The target was a DUF1934 family protein from Gemella, possibly a single domain of it: MNIKIITYVDNKKLLSEKYDGIYIECDKKYILEYTDKNKKKYKIVIDKNKDNVSIIKEGNSMDISGAKSLSVYGTDYGVINLETKLLNVEKLERNNFVRFEIIYKLYFSKFDSQENKLQILININS

The starting binder was a nanobody: QVQLQESGGGLVQAGGSLRLSCAASGRGFSRYIIGWFRKAPGKEREFVAAIFPGNGTTYYADSVKGRFAFSRDNAKNTVYLQMNSLKPEDTAVYYCVAERLLVIGGRYIPTPKYWGQGTQVTVSS

Predicted complex (target, then binder):
């Protein structure tokens, strides 16, 4: 399946990426799996009740929920923990595509945050 | 875009203590990973410690673990490296370094490092 992911930070488009991957709808979850051009593996898990999103890269997991929660990121120095808060999950489905929009805050301190938006377009018929 | 100024170096006897400070100028200090590296004569620059934004997670090189303590004051745009139980092998120029923490779509994106001018630490036996 062709997967397009557009990333915004504070309403500025920073990145537009295309991947080959799979989209799976399970009983309680939507699952997206894809590999980048460097063969790094990614997994995005979206709860159908829209209260949690997990983003997983090579075993490191970022869990984003509606309450402020600690999310884990792998860096060149080690694993770090940042607070995140899920703001919105939207899904649109048509015959030939599924689109997700995921909006969350990432907190650097009590008064310093950025708003991240992922727009995910999945072409089902390719 | 961020400028760093180290202070607190000097001469100390083995077993003694020093506290290094690194003051930053520029916006967005709370979003930076701040680190200390050191360079001794005839040796490669080596990692000493790093402190992260958010909950202030710290990492130490094995050679200093348990002796050095890294802390961060976002209100003063300053970090502190408390160096205890100093050894002659700790003799080096200590550099403060800043790297903007950029996290996009569950990914950490490395950014350019900004280096201070260094402060000399000399530990006599």
């Amino acid at each position: 399946m062709n997967i397009k992911i557009i990333t915004y930070v504070d309403n500025k488009k920073l990145l537009s990426e295309k991947y080959d991957g799979i989209y799976i709808e399970c009983d309680k979850k939507y699952i997206l799996e894809y590999t980048d051009k460097n063969k790094k593996k990614y997994k995005i898990v979206i709860d159908k009740n829209k209260d949690n999103v997990s983003i997983i890269k090579e075993g490191n997991s970022m869990d984003i929920s509606g309450a402020k929660s600690l999310s884990v990121y792998g860096t060149d120095y080690g694993v770090i923990n940042l607070e995140t808060k899920l703001l919105n999950v939207e899904k649109l489905e048509r015959n030939n595509f599924v689109r997700f929009e995921i909006i969350y805050k990432l907190y650097f301190s009590k008064f310093d945050s950025q708003e991240n938006k992922l727009q995910i377009l999945i072409n089902i018929n390719s | 875009q961020v400028q760093l100024q180290e202070s607190g170096g000097g001469l100390v006897q083995a077993g003694g203590s020093l506290r290094l400070s690194c003051a930053a100028s520029g916006r967005g200090f709370s979003r930076y990973i701040i680190g200390w590296f050191r360079k001794a004569p005839g040796k490669e620059r080596e990692f000493v410690a790093a402190i992260f934004p958010g909950n202030g997670t710290t990492y130490y090189a094995d050679s200093v673990k348990g002796r050095f303590a890294f802390s961060r004051d976002n209100a003063k745009n300053t970090v502190y490296l408390q160096m205890n139980s100093l050894k002659p092998e700790d003799t080096a120029v200590y550099y403060c370094v800043a790297e903007r923490l950029l996290v996009i779509g569950g990914r950490y994106i490395p950014t350019p490092k900004y280096w201070g001018q260094g402060t000399q630490v000399t530990v006599s036996s």

The site consisted mostly of strands, plus a loop carrying target D76 and Y77. The binder's CDR1 met target D112, CDR2 covered the stretch from T75 to I80, and CDR3 reached across to T7, V9 and E17. Numbering is sequential along each chain, and the parent means the best design so far. All structures and outcomes here are model predictions, and experiments might show otherwise.

## Variant 1

R31F+Y108W was predicted to leave binding about unchanged. In CDR1, F31 kept arginine's packing on target F108 and D112 but lost the salt bridge to D112. In CDR3, W108 added target Y77 to its contacts with T75 and D76. Extra packing may have offset the lost charge pair.

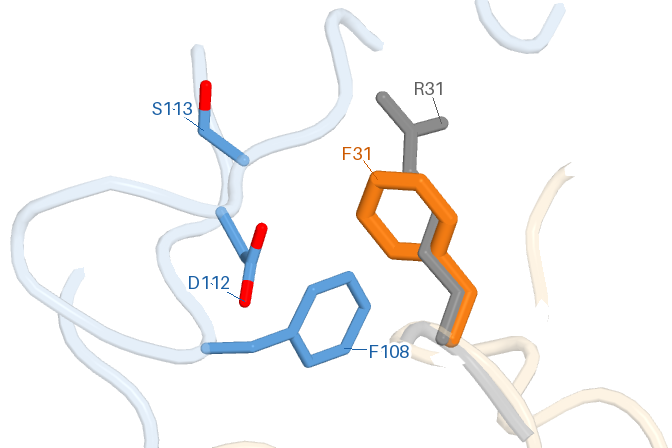
R31F near target F108, D112 and S113, with the old binder laid onto the new pose (old side chain gray, new orange, target blue). Throughout, dashed lines are the polar contacts of just the one model drawn; the discussion ignores those that don't recur across predictions.

## Variant 2

F52P+V103S underperformed in silico. No reliable binding geometry emerged. In the parent, F52 had covered target T75, Y77 and I80, and V103 had met target Y73. Both mutations removed nonpolar surface, and proline also restricts the backbone.

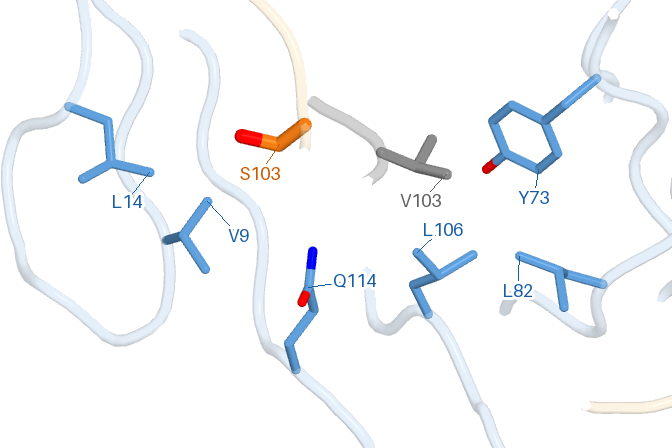
V103S laid onto the parent's pose, near target Y73, L82 and L106.

## Variant 3

F52L+T57S scored level with the parent. Of the ring's three target partners, L52 retained only I80, while S57 lost a marginal contact with V79. Binder A50 now touched target Y77, perhaps compensating.

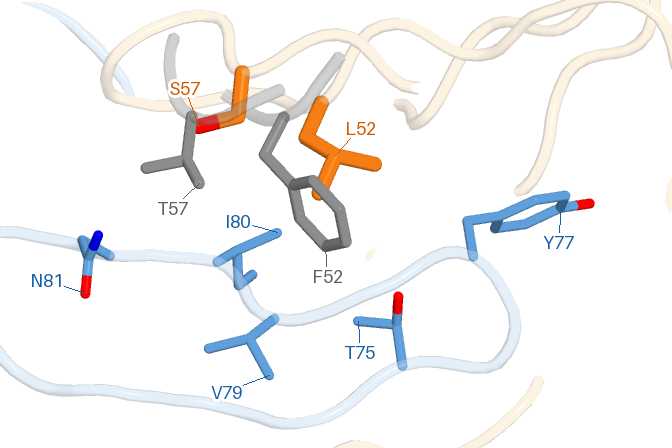
F52L+T57S beside target T75, Y77, V79 and I80.

## Variant 4

F52Y+G54H+Y59E, all in CDR2, was predicted to weaken binding. The complex could not be modelled with confidence. G54 had made a backbone hydrogen bond with target F108, possibly in a conformation that favors glycine, and Y59 had lain against target G78, where a carboxylate would pack poorly. No single mutation could be blamed.

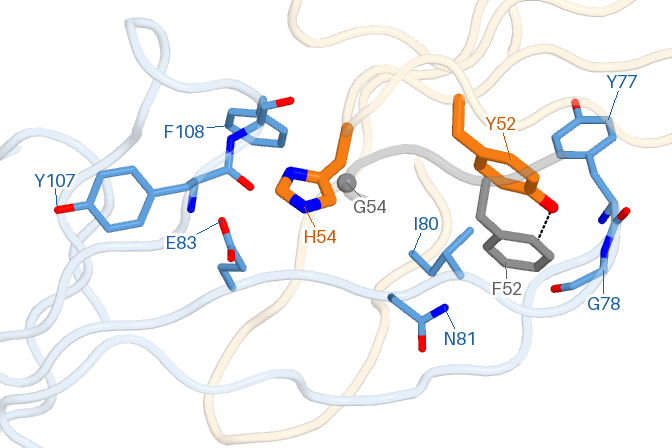
F52Y and G54H near target Y77, I80 and F108.

## Variant 5

L101Y was inferior by the score. This CDR3 leucine had rested on target I80 and L82, and its replacement alone left the pose uncertain. A rigid ring with a hydroxyl probably fitted that nonpolar space badly.

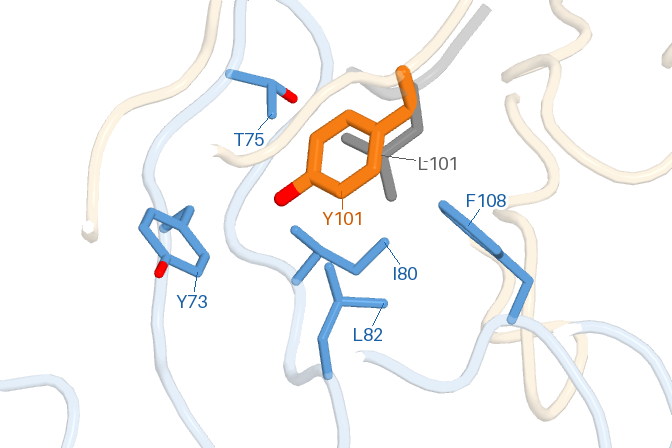
L101Y among target Y73, I80 and L82.

## Variant 6

F52L+N55P+Y108A was expected to reduce affinity. No dependable pose was found. Since F52L had been tolerated in variant 3, the likelier causes were proline constraining CDR2 near target N81, or alanine removing the ring that covered target T75 and D76.

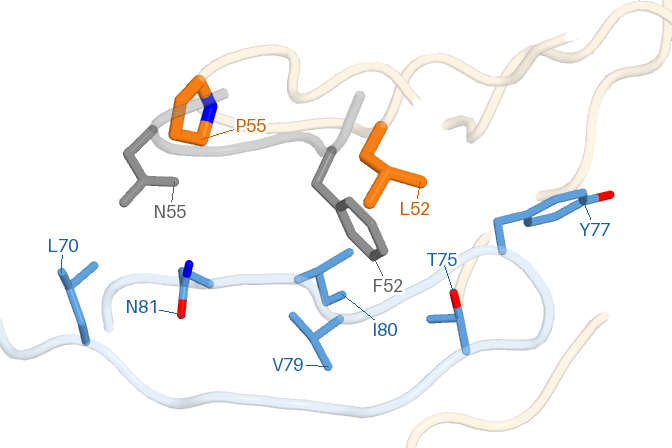
F52L and N55P near target T75, I80 and N81.

## Variant 7

S30T+N55S+G105R performed like the parent in silico. T30 preserved the hydrogen bond to target D112, and S55 lost a faint contact with N81. Where glycine had scarcely touched the target, R105 packed on I5, I55 and L118, hydrogen-bonded to T7 and paired with E17. The cost of partly burying a charge may have cancelled these gains.

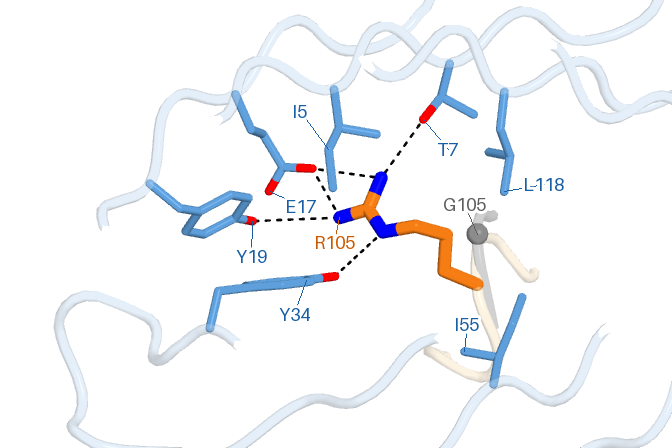
G105R among target I5, T7, E17, I55 and L118.

## Variant 8

S30R+Y59F+L101S had little predicted effect on affinity. R30 turned the hydrogen bond with target D112 into a salt bridge. F59 lost the bond to the target V79 backbone but added packing on Y77 and I80, while S101 let go of I80 and L82. Position 101 thus seemed to tolerate shrinking better than enlargement, at least in this combination.

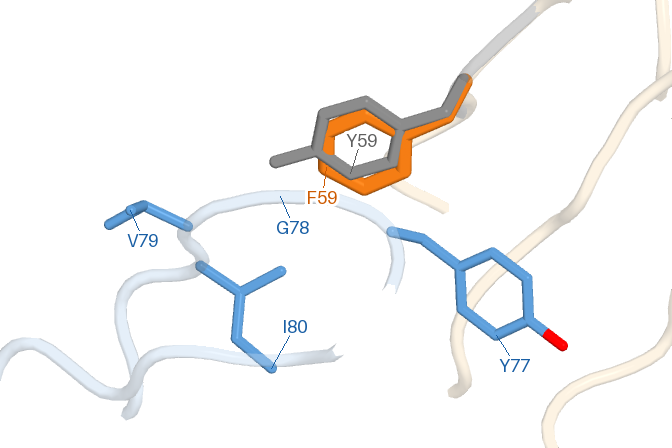
Y59F beside target Y77, G78, V79 and I80, with the old binder laid onto the new pose.

## Variant 9

Y59F+R107D+P110I was neither superior nor inferior by the score. The pose shifted, and reversing the charge at 107 exchanged a salt bridge with target E17 for one with K57, though near the like-charged D36. F59 again spread over target Y77 and I80, and I110, like proline, made no lasting contact. The starting design remained the parent.

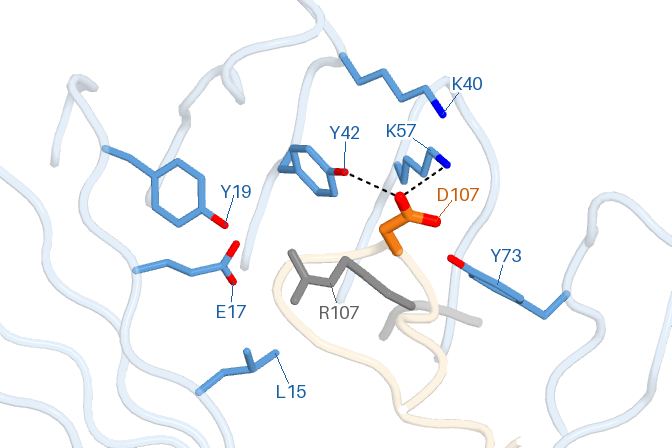
R107D near target E17, Y42 and K57.

## Variant 10

I104T was predicted to strengthen binding. Threonine kept isoleucine's packing on target T7 and V9 but lost L14. New hydrogen bonds ran from the backbone of binder V103 to target N116, and from that of G105 to target Y104. A shorter side chain may have let CDR3 settle closer to the strands. This variant became the parent.

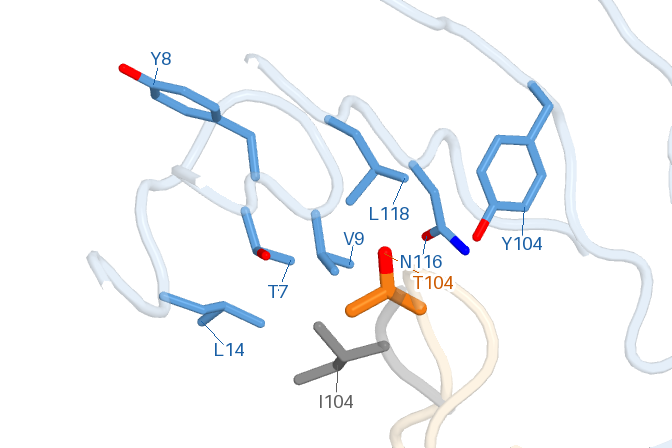
I104T near target T7, V9, L14 and N116.

## Variant 11

P53V+V103A outperformed the new parent in silico. A103 lost target L106 but kept Y73 and its backbone hydrogen bonds to Q114 and N116, suggesting that the main chain mattered most here. V53 gave up proline's contact with target F108. Binder F52 moved from T75 and Y77 onto L82 and F108, and N55 bonded to the target N81 backbone, so removing proline may have let CDR2 reseat. Both mutations were carried forward, their separate effects unknown.

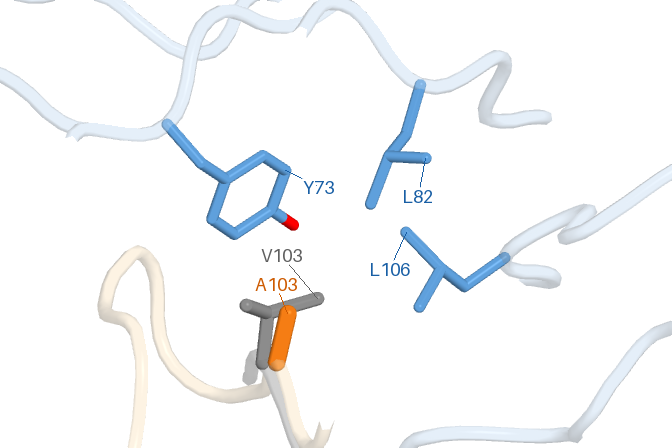
V103A near target Y73, L82 and L106.

## Variant 12

R31L+F52L was expected to reduce affinity sharply. L31 kept only target F108, losing the salt bridge to D112 and the hydrogen bond to the S113 backbone. L52 held I80 but released L82 and F108. Changes at each position had been tolerated earlier, but here both loosened their hold around target F108, which may explain the size of the drop.

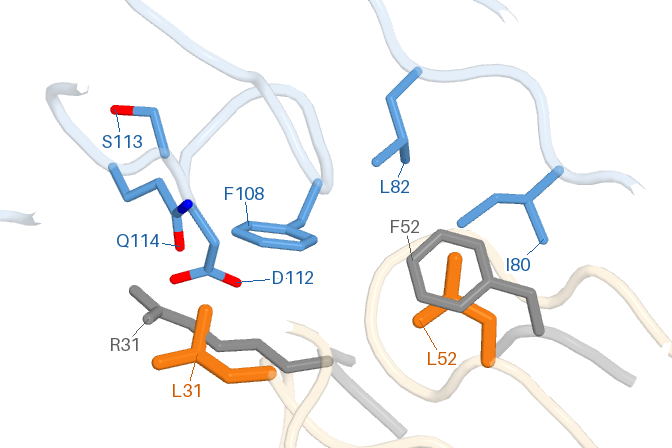
R31L+F52L near target I80, L82, F108, D112 and S113.

## Variant 13

T104V+G105V+Y108F was far superior by the score. V104, similar in size to threonine but nonpolar, packed on target T7 and L15, and its backbone bonded to Y73. V105 reached target I55 and L118, as arginine had, but without a charge. Binder F108, lacking the hydroxyl, added target Y73 and L82 to T75. Closer hydrophobic packing probably outweighed the loss of binder E99's hydrogen bond to target Y77. All three mutations entered the parent, with none tested alone.

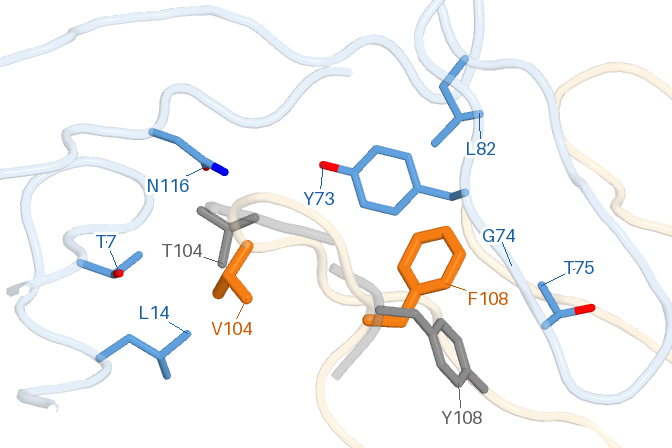
T104V and Y108F near target T7, Y73, T75 and L82.

## Variant 14

N55Y+F108M underperformed in silico. Y55 traded the hydrogen bond to the target N81 backbone for one to E83, and packed on target E83, F108 and S109. Binder M108 kept only target Y73, losing T75 and L82. A flexible chain apparently replaced the flat ring poorly, although Y55 may have contributed.

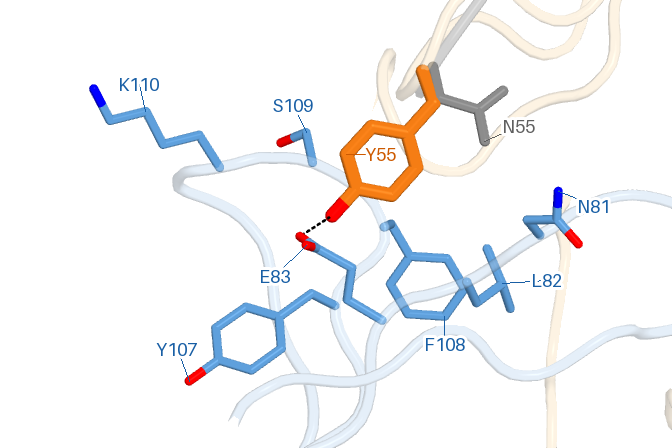
N55Y near target N81, E83, F108 and S109.

## Variant 15

R31H+V104W+F108L was predicted to weaken binding greatly. H31 kept a hydrogen bond to target D112, but no salt bridge. The pose shifted: W104 left target T7 and L15 for M62 and Y73, and L108 merely grazed target Y42. Tryptophan was probably too bulky for valine's place, though the three effects could not be separated.

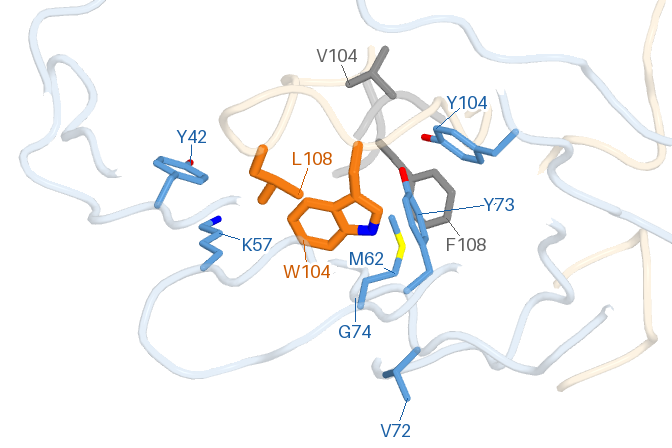
V104W and F108L near target Y42, M62 and Y73.

## What the target favors

The best design was variant 13, far superior to the start by the score and with a confidently modelled interface. It differed by P53V+V103A+I104V+G105V+Y108F: QVQLQESGGGLVQAGGSLRLSCAASGRGFSRYIIGWFRKAPGKEREFVAAIFVGNGTTYYADSVKGRFAFSRDNAKNTVYLQMNSLKPEDTAVYYCVAERLLAVVGRFIPTPKYWGQGTQVTVSS

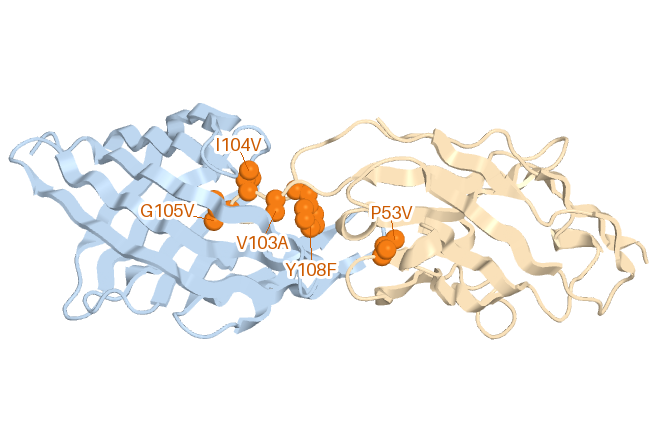
The final complex, with the target pale blue, the binder pale orange and the changed side chains as orange spheres.

The predictions favored compact nonpolar residues at binder positions 103 to 105: alanine against target Y73 and L106, with backbone bonds to Q114 and N116, valine on T7 and L15, and valine on I55 and L118. They favored phenylalanine at binder 108, over target Y73, T75 and L82, and at 52, over target I80, L82 and F108. Binder I33, F37, F47, A50 and Y59 surrounded target Y77, while R31 and R107 paired with target D112 and E17, although each arginine proved replaceable in an early variant.

The clearest change to avoid was tyrosine at binder 101. Evidence from combined mutations also argued against great bulk at 104, losing the ring at 108, proline at 52 or 55, and giving up R31 and F52 together.